The target was an Ldh family oxidoreductase from Salmonella enterica.

Target sequence: MKVAFEELKGAFYRVLRSRNIAEDTADACAEMFARTTESGVYSHGVNRFPRFIQQLDNGDIIPDAKPQRVTSLGAIEQWDAQRAIGNLTAKKMMDRAIELASDHGIGLVALRNANHWMRGGSYGWQAAEKGYIGICWTNSIARSE

Starting antibody Fv, with heavy (HC) and light (LC) chains each numbered sequentially: VH: EVQLVQSGAEVKKPGESLKISCKGSGYTFTDYQIHWVRQAPGQRLEWMGSIQAYNGETAYNQKFKDRFVFSLDTSVSTAYLQISSLKAEDTAVYYCARLRTSALDYWGQGTTVTVSS VL: DIQMTQSPSSVSASVGDRVTITCSASQGDVYYINWYQQKPGKAPKLLIYHNNKLESGVPSRFSGSGSGTDFTLTISSLQPEDFATYYCQYLHSSIMTFGGGTKLEIK

All structures and binding outcomes here were computed, and none was measured.

## Step 1: HC 99 and LC 93

According to the structural model, HC Leu99→Gly with LC Ser93→Tyr greatly decreased binding. Leu99, in CDR-H3, had rested against target Asp57, while Ser93, in CDR-L3, had hydrogen-bonded to target Asn58 and Asp60. Glycine removes a side chain and tyrosine demands much more room, so either could have unsettled the fit. The variant could not be placed reliably on the target, and the starting design was kept.

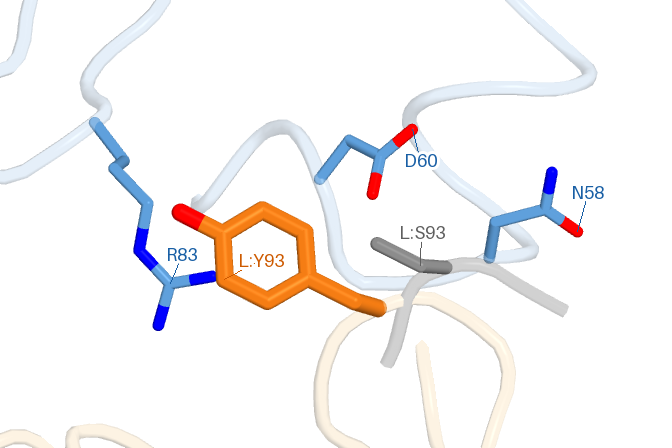
LC Ser93→Tyr near target Asn58, Asp60 and Arg83, with the old side chain gray, the new one orange and target residues blue. Only one of the repeated predictions is pictured each time, with dashes for its possible hydrogen bonds; the text goes by what most predictions agree on, which may be fewer bonds.

## Step 2: HC 101 and LC 31

The variant with HC Thr101→Val and LC Tyr31→Lys was predicted to bind more strongly than the starting design. Valine kept threonine's contacts with target Arg19 and Leu56 and its backbone hydrogen bond to Asp57, while replacing a hydroxyl with a methyl that may suit leucine better. In CDR-L1, Tyr31 had lain against target Ile62, Gln82 and Arg83; lysine kept the Ile62 contact and hydrogen-bonded to Gln82. Both edits were carried forward.

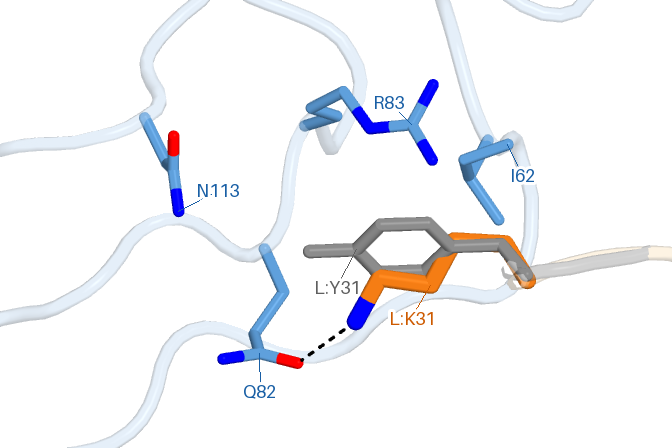
LC Tyr31→Lys beside target Ile62, Gln82, Arg83 and Asn113.

## Step 3: HC 101 and LC 31

Given HC Val101→Thr and LC Lys31→Leu, the binder was expected to bind far less readily than the best design so far. No dependable pose emerged. Leucine could not supply lysine's hydrogen bond to target Gln82, but threonine had fitted in the starting design, so the contacts did not explain so large a loss. Neither edit was kept.

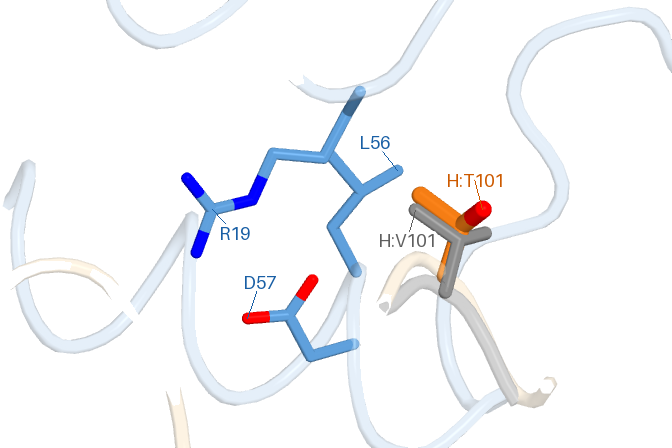
HC Val101→Thr beside target Arg19, Leu56 and Asp57.

## Step 4: HC 54 and LC 94

In the model, HC Tyr54→Asp with LC Ser94→Asp decreased binding. The Tyr54 ring in CDR-H2 had covered target Pro50, whereas the shorter aspartate found no lasting partner. Ser94 had hydrogen-bonded to target Asn58, which Asp94 only grazed. Both edits probably traded a useful contact for an unpaired charge, and they were discarded.

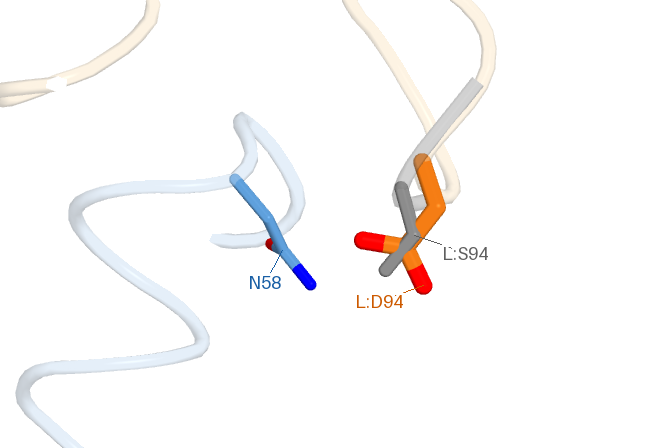
LC Ser94→Asp beside target Asn58.

## Step 5: HC 52 and HC 101

The HC Gln52→Thr, HC Val101→Glu variant was predicted to bind far less strongly than the best design so far. Position 52 only brushed target Gln54, before and after. Glu101 still met target Arg19 and Asp57 and gained a hydrogen bond to the Asn20 backbone, but lost Leu56. That bond may have been poor compensation for putting a charge in a partly nonpolar site. Both edits were dropped.

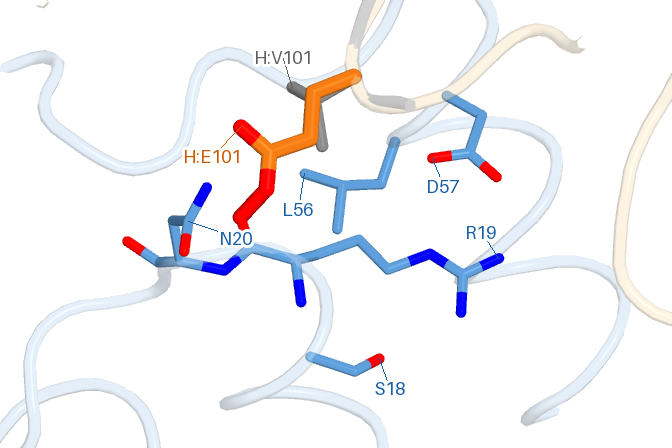
HC Val101→Glu among target Ser18, Arg19, Asn20, Leu56 and Asp57.

## Step 6: HC 99 and HC 101

With HC Leu99→Gly and HC Val101→Ala, the binder was expected to bind far less readily, and its position on the target became uncertain. Both edits trimmed CDR-H3 side chains that had lain against target Asp57, Arg19 and Leu56. Lost packing and the extra flexibility of glycine were plausible causes. The best design so far stood.

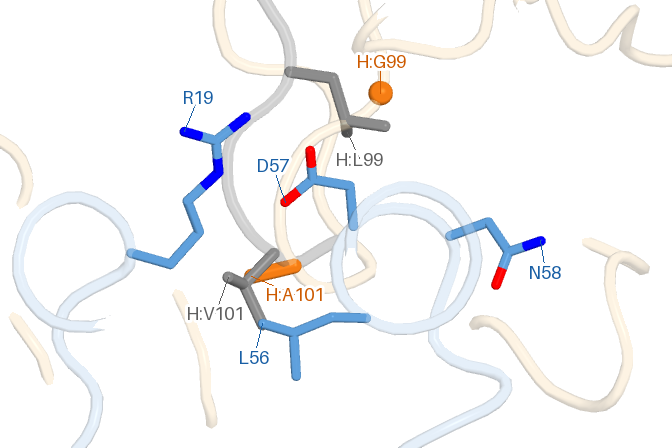
HC Val101→Ala and HC Leu99→Gly near target Arg19, Leu56, Asp57 and Asn58.

## Step 7: HC 100 and LC 92

According to the model, HC Arg100→Asn with LC His92→Arg increased binding. Asn100 kept the contact with target Arg19, removed a positive charge beside it and added a hydrogen bond to the target Ser18 backbone. In CDR-L3, Arg92 gave up histidine's hydrogen bond to target Arg83 but formed a salt bridge with Asp60. The gains apparently outweighed its closeness to the like-charged Arg83, and both edits were adopted.

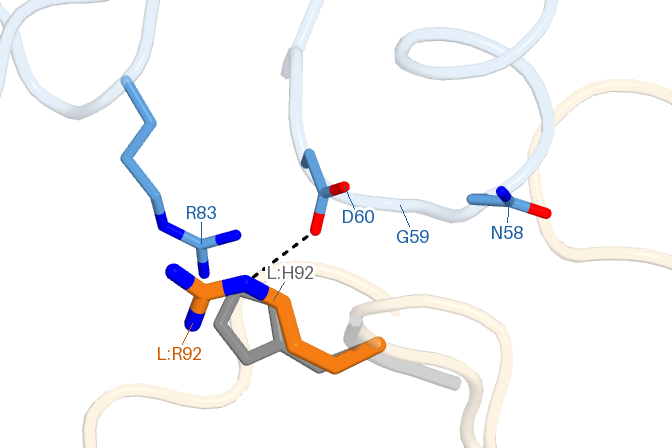
LC His92→Arg near target Asn58, Gly59, Asp60 and Arg83.

## Step 8: HC 100 and LC 91

The HC Asn100→Lys, LC Leu91→Thr variant was predicted to bind about as strongly as the best design so far. Lysine preserved the Ser18 backbone bond and Arg19 contact on the target, and threonine still touched target Asn58. HC Tyr32 lost its hydrogen bond to Ser18, with little apparent cost. Asn100 and Leu91 were retained.

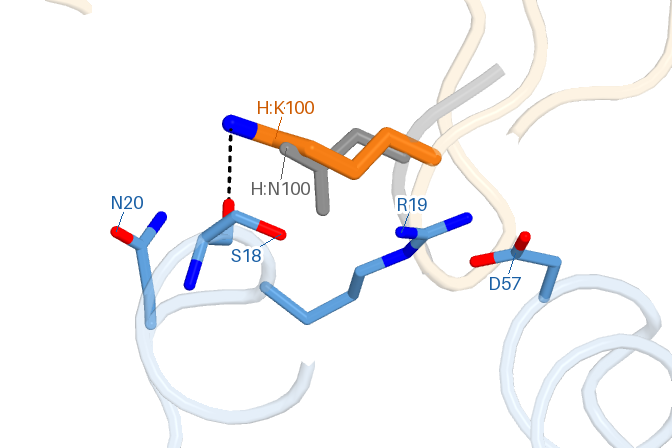
HC Asn100→Lys near target Ser18, Arg19, Asn20 and Asp57.

## Step 9: HC 31 and HC 99

Carrying HC Asp31→Glu and HC Leu99→Val, the binder was expected to bind more readily. In CDR-H1, glutamate kept aspartate's salt bridge with target Arg14 and backbone hydrogen bond to Arg19, while Val99 stayed against target Asp57. Elsewhere, HC Glu57 gained a salt bridge with target Arg51. With the local contacts unchanged, a subtle shift in fit may have been responsible. Both edits were carried forward.

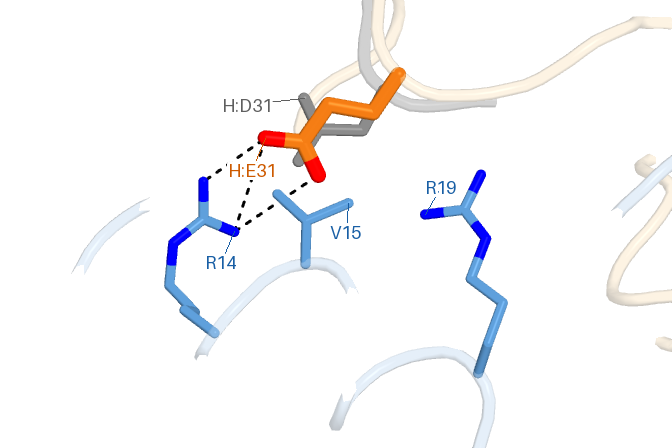
HC Asp31→Glu beside target Arg14, Val15 and Arg19.

## Step 10: HC 101 and LC 92

The model indicated that HC Val101→Tyr with LC Arg92→Tyr greatly decreased binding. Tyr101 kept valine's contacts, which by then included target Pro63, and also reached Ile21. Tyr92 lay against target Gly59, Asp60 and Arg83 but could not form the salt bridge. LC Lys31 and LC Tyr32 also lost packing, suggesting that the rings gained contact at their neighbors' expense. Neither was kept.

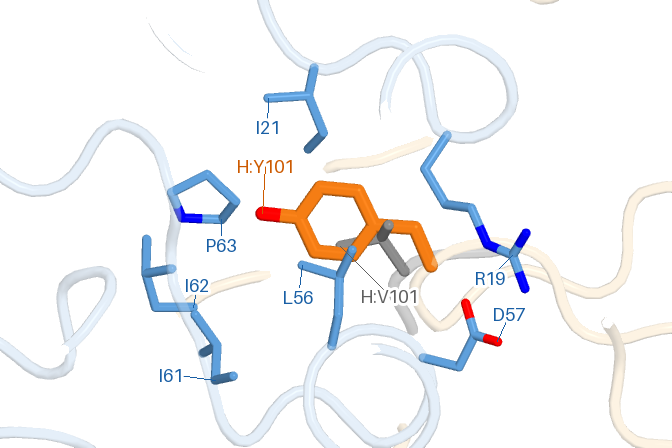
HC Val101→Tyr among target Arg19, Ile21, Leu56, Asp57, Ile61, Ile62 and Pro63.

## Step 11: HC 32 and HC 102

The HC Tyr32→Phe, HC Ser102→Tyr variant was predicted to bind far less strongly, and no trustworthy complex was obtained. Phenylalanine lacked the hydroxyl for bonding to target Ser18, although that bond had seemed dispensable in step 8. Ser102 had made a backbone-to-backbone hydrogen bond with target Asp57, a close approach that a large ring may have obstructed. Both edits were discarded.

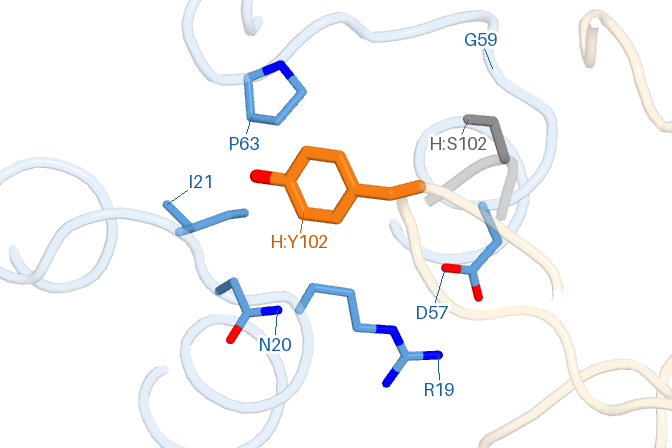
HC Ser102→Tyr, laid onto the earlier design's pose, near target Arg19, Asn20, Ile21, Asp57, Gly59 and Pro63.

## Step 12: LC 31 and LC 92

After LC Lys31→Leu and LC Arg92→His, the binder was expected to bind less readily. Leucine touched target Ile62 and Arg83 but lost Gln82. Histidine avoided the like-charge pairing with Arg83, yet offered target Asp60 only a hydrogen bond in place of a salt bridge. Weaker polar pairing probably accounted for the decline, and the edits were dropped.

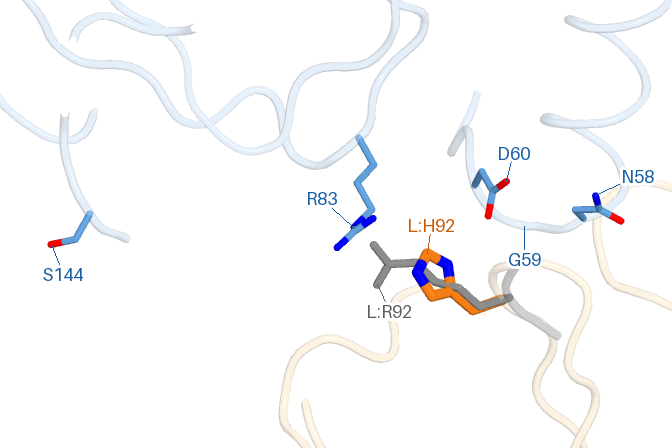
LC Arg92→His, from the Leu31 variant, near target Asn58, Gly59, Asp60, Arg83 and Ser144.

## Step 13: LC 31 and LC 92

According to the model, LC Lys31→Phe with LC Arg92→His decreased binding. Phenylalanine matched lysine's packing against target Ile62, Gln82 and Arg83, and histidine hydrogen-bonded to both Asp60 and Arg83. However, the Gln82 hydrogen bond and Asp60 salt bridge were gone, as was the bridge from HC Glu57 to target Arg51. Packing seemed unable to replace these interactions, so Lys31 and Arg92 stayed.

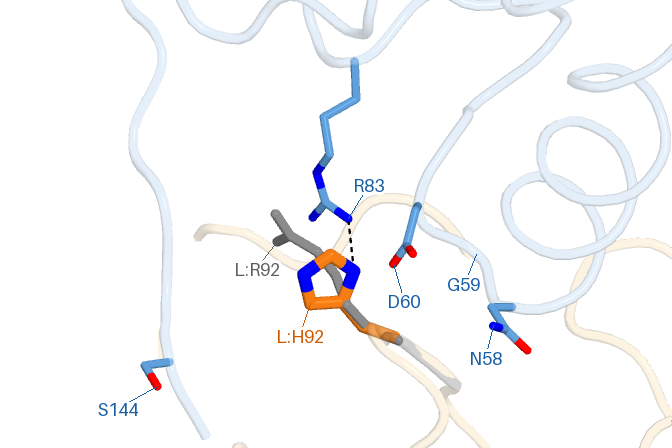
LC Arg92→His, from the Phe31 variant, near target Asn58, Gly59, Asp60, Arg83 and Ser144.

## Step 14: HC 55 and HC 102

The HC Asn55→Lys, HC Ser102→Arg variant was predicted to bind far less strongly than the best design so far. Asn55 had only skimmed target Arg51 and Gln54, and lysine made no stable contact. Arg102 kept the backbone bond to target Asp57 and reached Gly59, but LC Lys31 and LC Tyr32 lost packing. As in step 11, bulk at 102 may have disturbed the fit. Neither edit was kept.

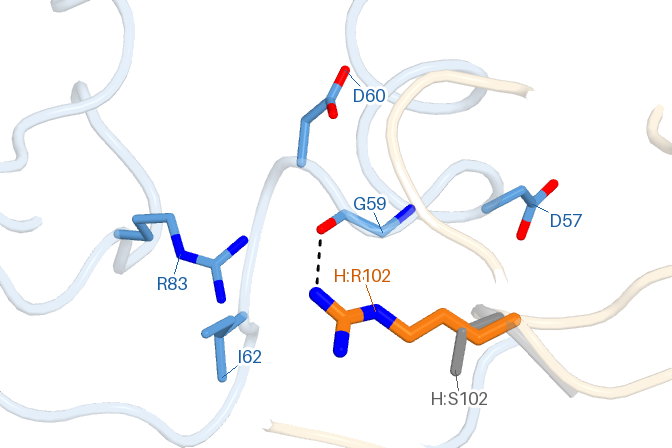
HC Ser102→Arg near target Asp57, Gly59, Asp60, Ile62 and Arg83.

## Step 15: HC 57 and LC 32

With HC Glu57→His and LC Tyr32→Met, the binder was expected to bind about as before. Histidine lost glutamate's salt bridge with target Arg51 and hydrogen bond to Gln54. Methionine kept the target Ile62 contact but gave up Pro63 and the hydrogen bond to Asp64. The contacts did not explain why this cost so little, but it cautioned against crediting the Arg51 bridge for step 9. The best design so far was unchanged.

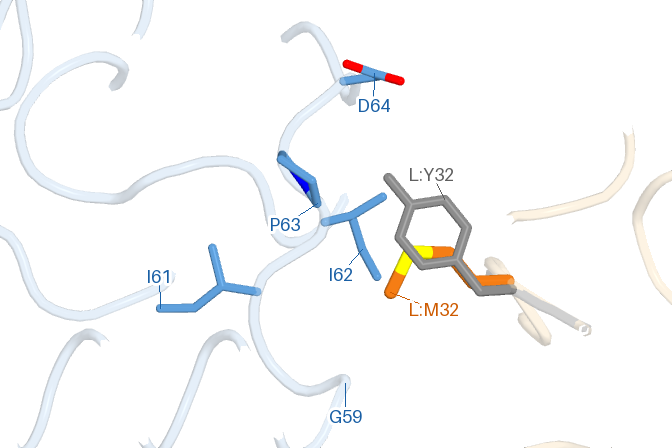
LC Tyr32→Met near target Gly59, Ile61, Ile62, Pro63 and Asp64.

## Step 16: HC 100 and LC 49

In the model, HC Asn100→Ile with LC Tyr49→Glu greatly decreased binding. Isoleucine still touched target Arg19, but its side chain could not hydrogen-bond to the Ser18 backbone. Framework position 49 remained at the fringe of target Asn20. Other losses included the hydrogen bond from HC Gln33 to target Asn58 and the contact of HC Val99 with Asp57, suggesting a wider disturbance. Both edits were discarded.

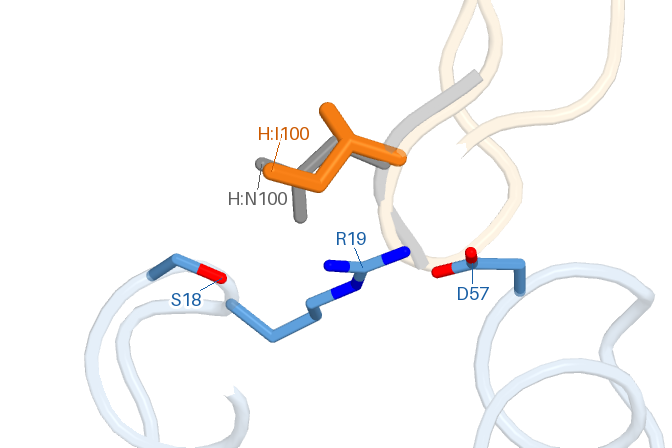
HC Asn100→Ile beside target Ser18, Arg19 and Asp57.

## The resulting design

The best design overall came from step 9 and was predicted to bind far better than the starting design. It carried HC Asp31→Glu, Leu99→Val, Arg100→Asn and Thr101→Val, with LC Tyr31→Lys and His92→Arg.

Final sequence: VH: EVQLVQSGAEVKKPGESLKISCKGSGYTFTEYQIHWVRQAPGQRLEWMGSIQAYNGETAYNQKFKDRFVFSLDTSVSTAYLQISSLKAEDTAVYYCARVNVSALDYWGQGTTVTVSS VL: DIQMTQSPSSVSASVGDRVTITCSASQGDVKYINWYQQKPGKAPKLLIYHNNKLESGVPSRFSGSGSGTDFTLTISSLQPEDFATYYCQYLRSSIMTFGGGTKLEIK

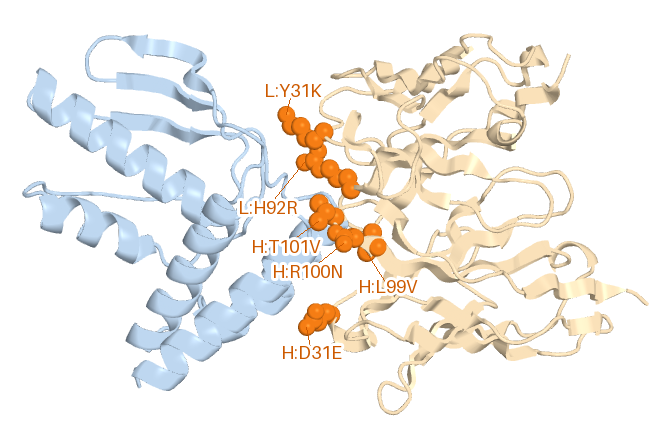
The whole final complex, with the target pale blue, the binder pale orange and side chains that differ from the start as orange spheres.

## What the predictions favored

Because edits came in pairs, each positional preference remained an inference. Against target Arg19, Leu56 and Asp57, the predictions favored a compact CDR-H3: valine at HC 99 and 101, a hydrogen-bond donor such as asparagine at HC 100 for the Ser18 backbone, and a small serine at HC 102. Around it, they favored an acidic HC 31 facing target Arg14 and tyrosine at HC 54 over Pro50.

On the light chain, they favored lysine at LC 31 for target Ile62 and Gln82, arginine at LC 92 for Asp60, and serines at LC 93 and 94 for Asn58 and Asp60. HC 57, LC 32 and LC 91 appeared more tolerant.

The changes to avoid were those that accompanied predicted losses: glycine at HC 99, isoleucine at HC 100, a tiny, polar or aromatic residue at HC 101, bulk at HC 102 or LC 93, aspartate at HC 54 or LC 94, and removal of the long, basic side chains at LC 31 and 92.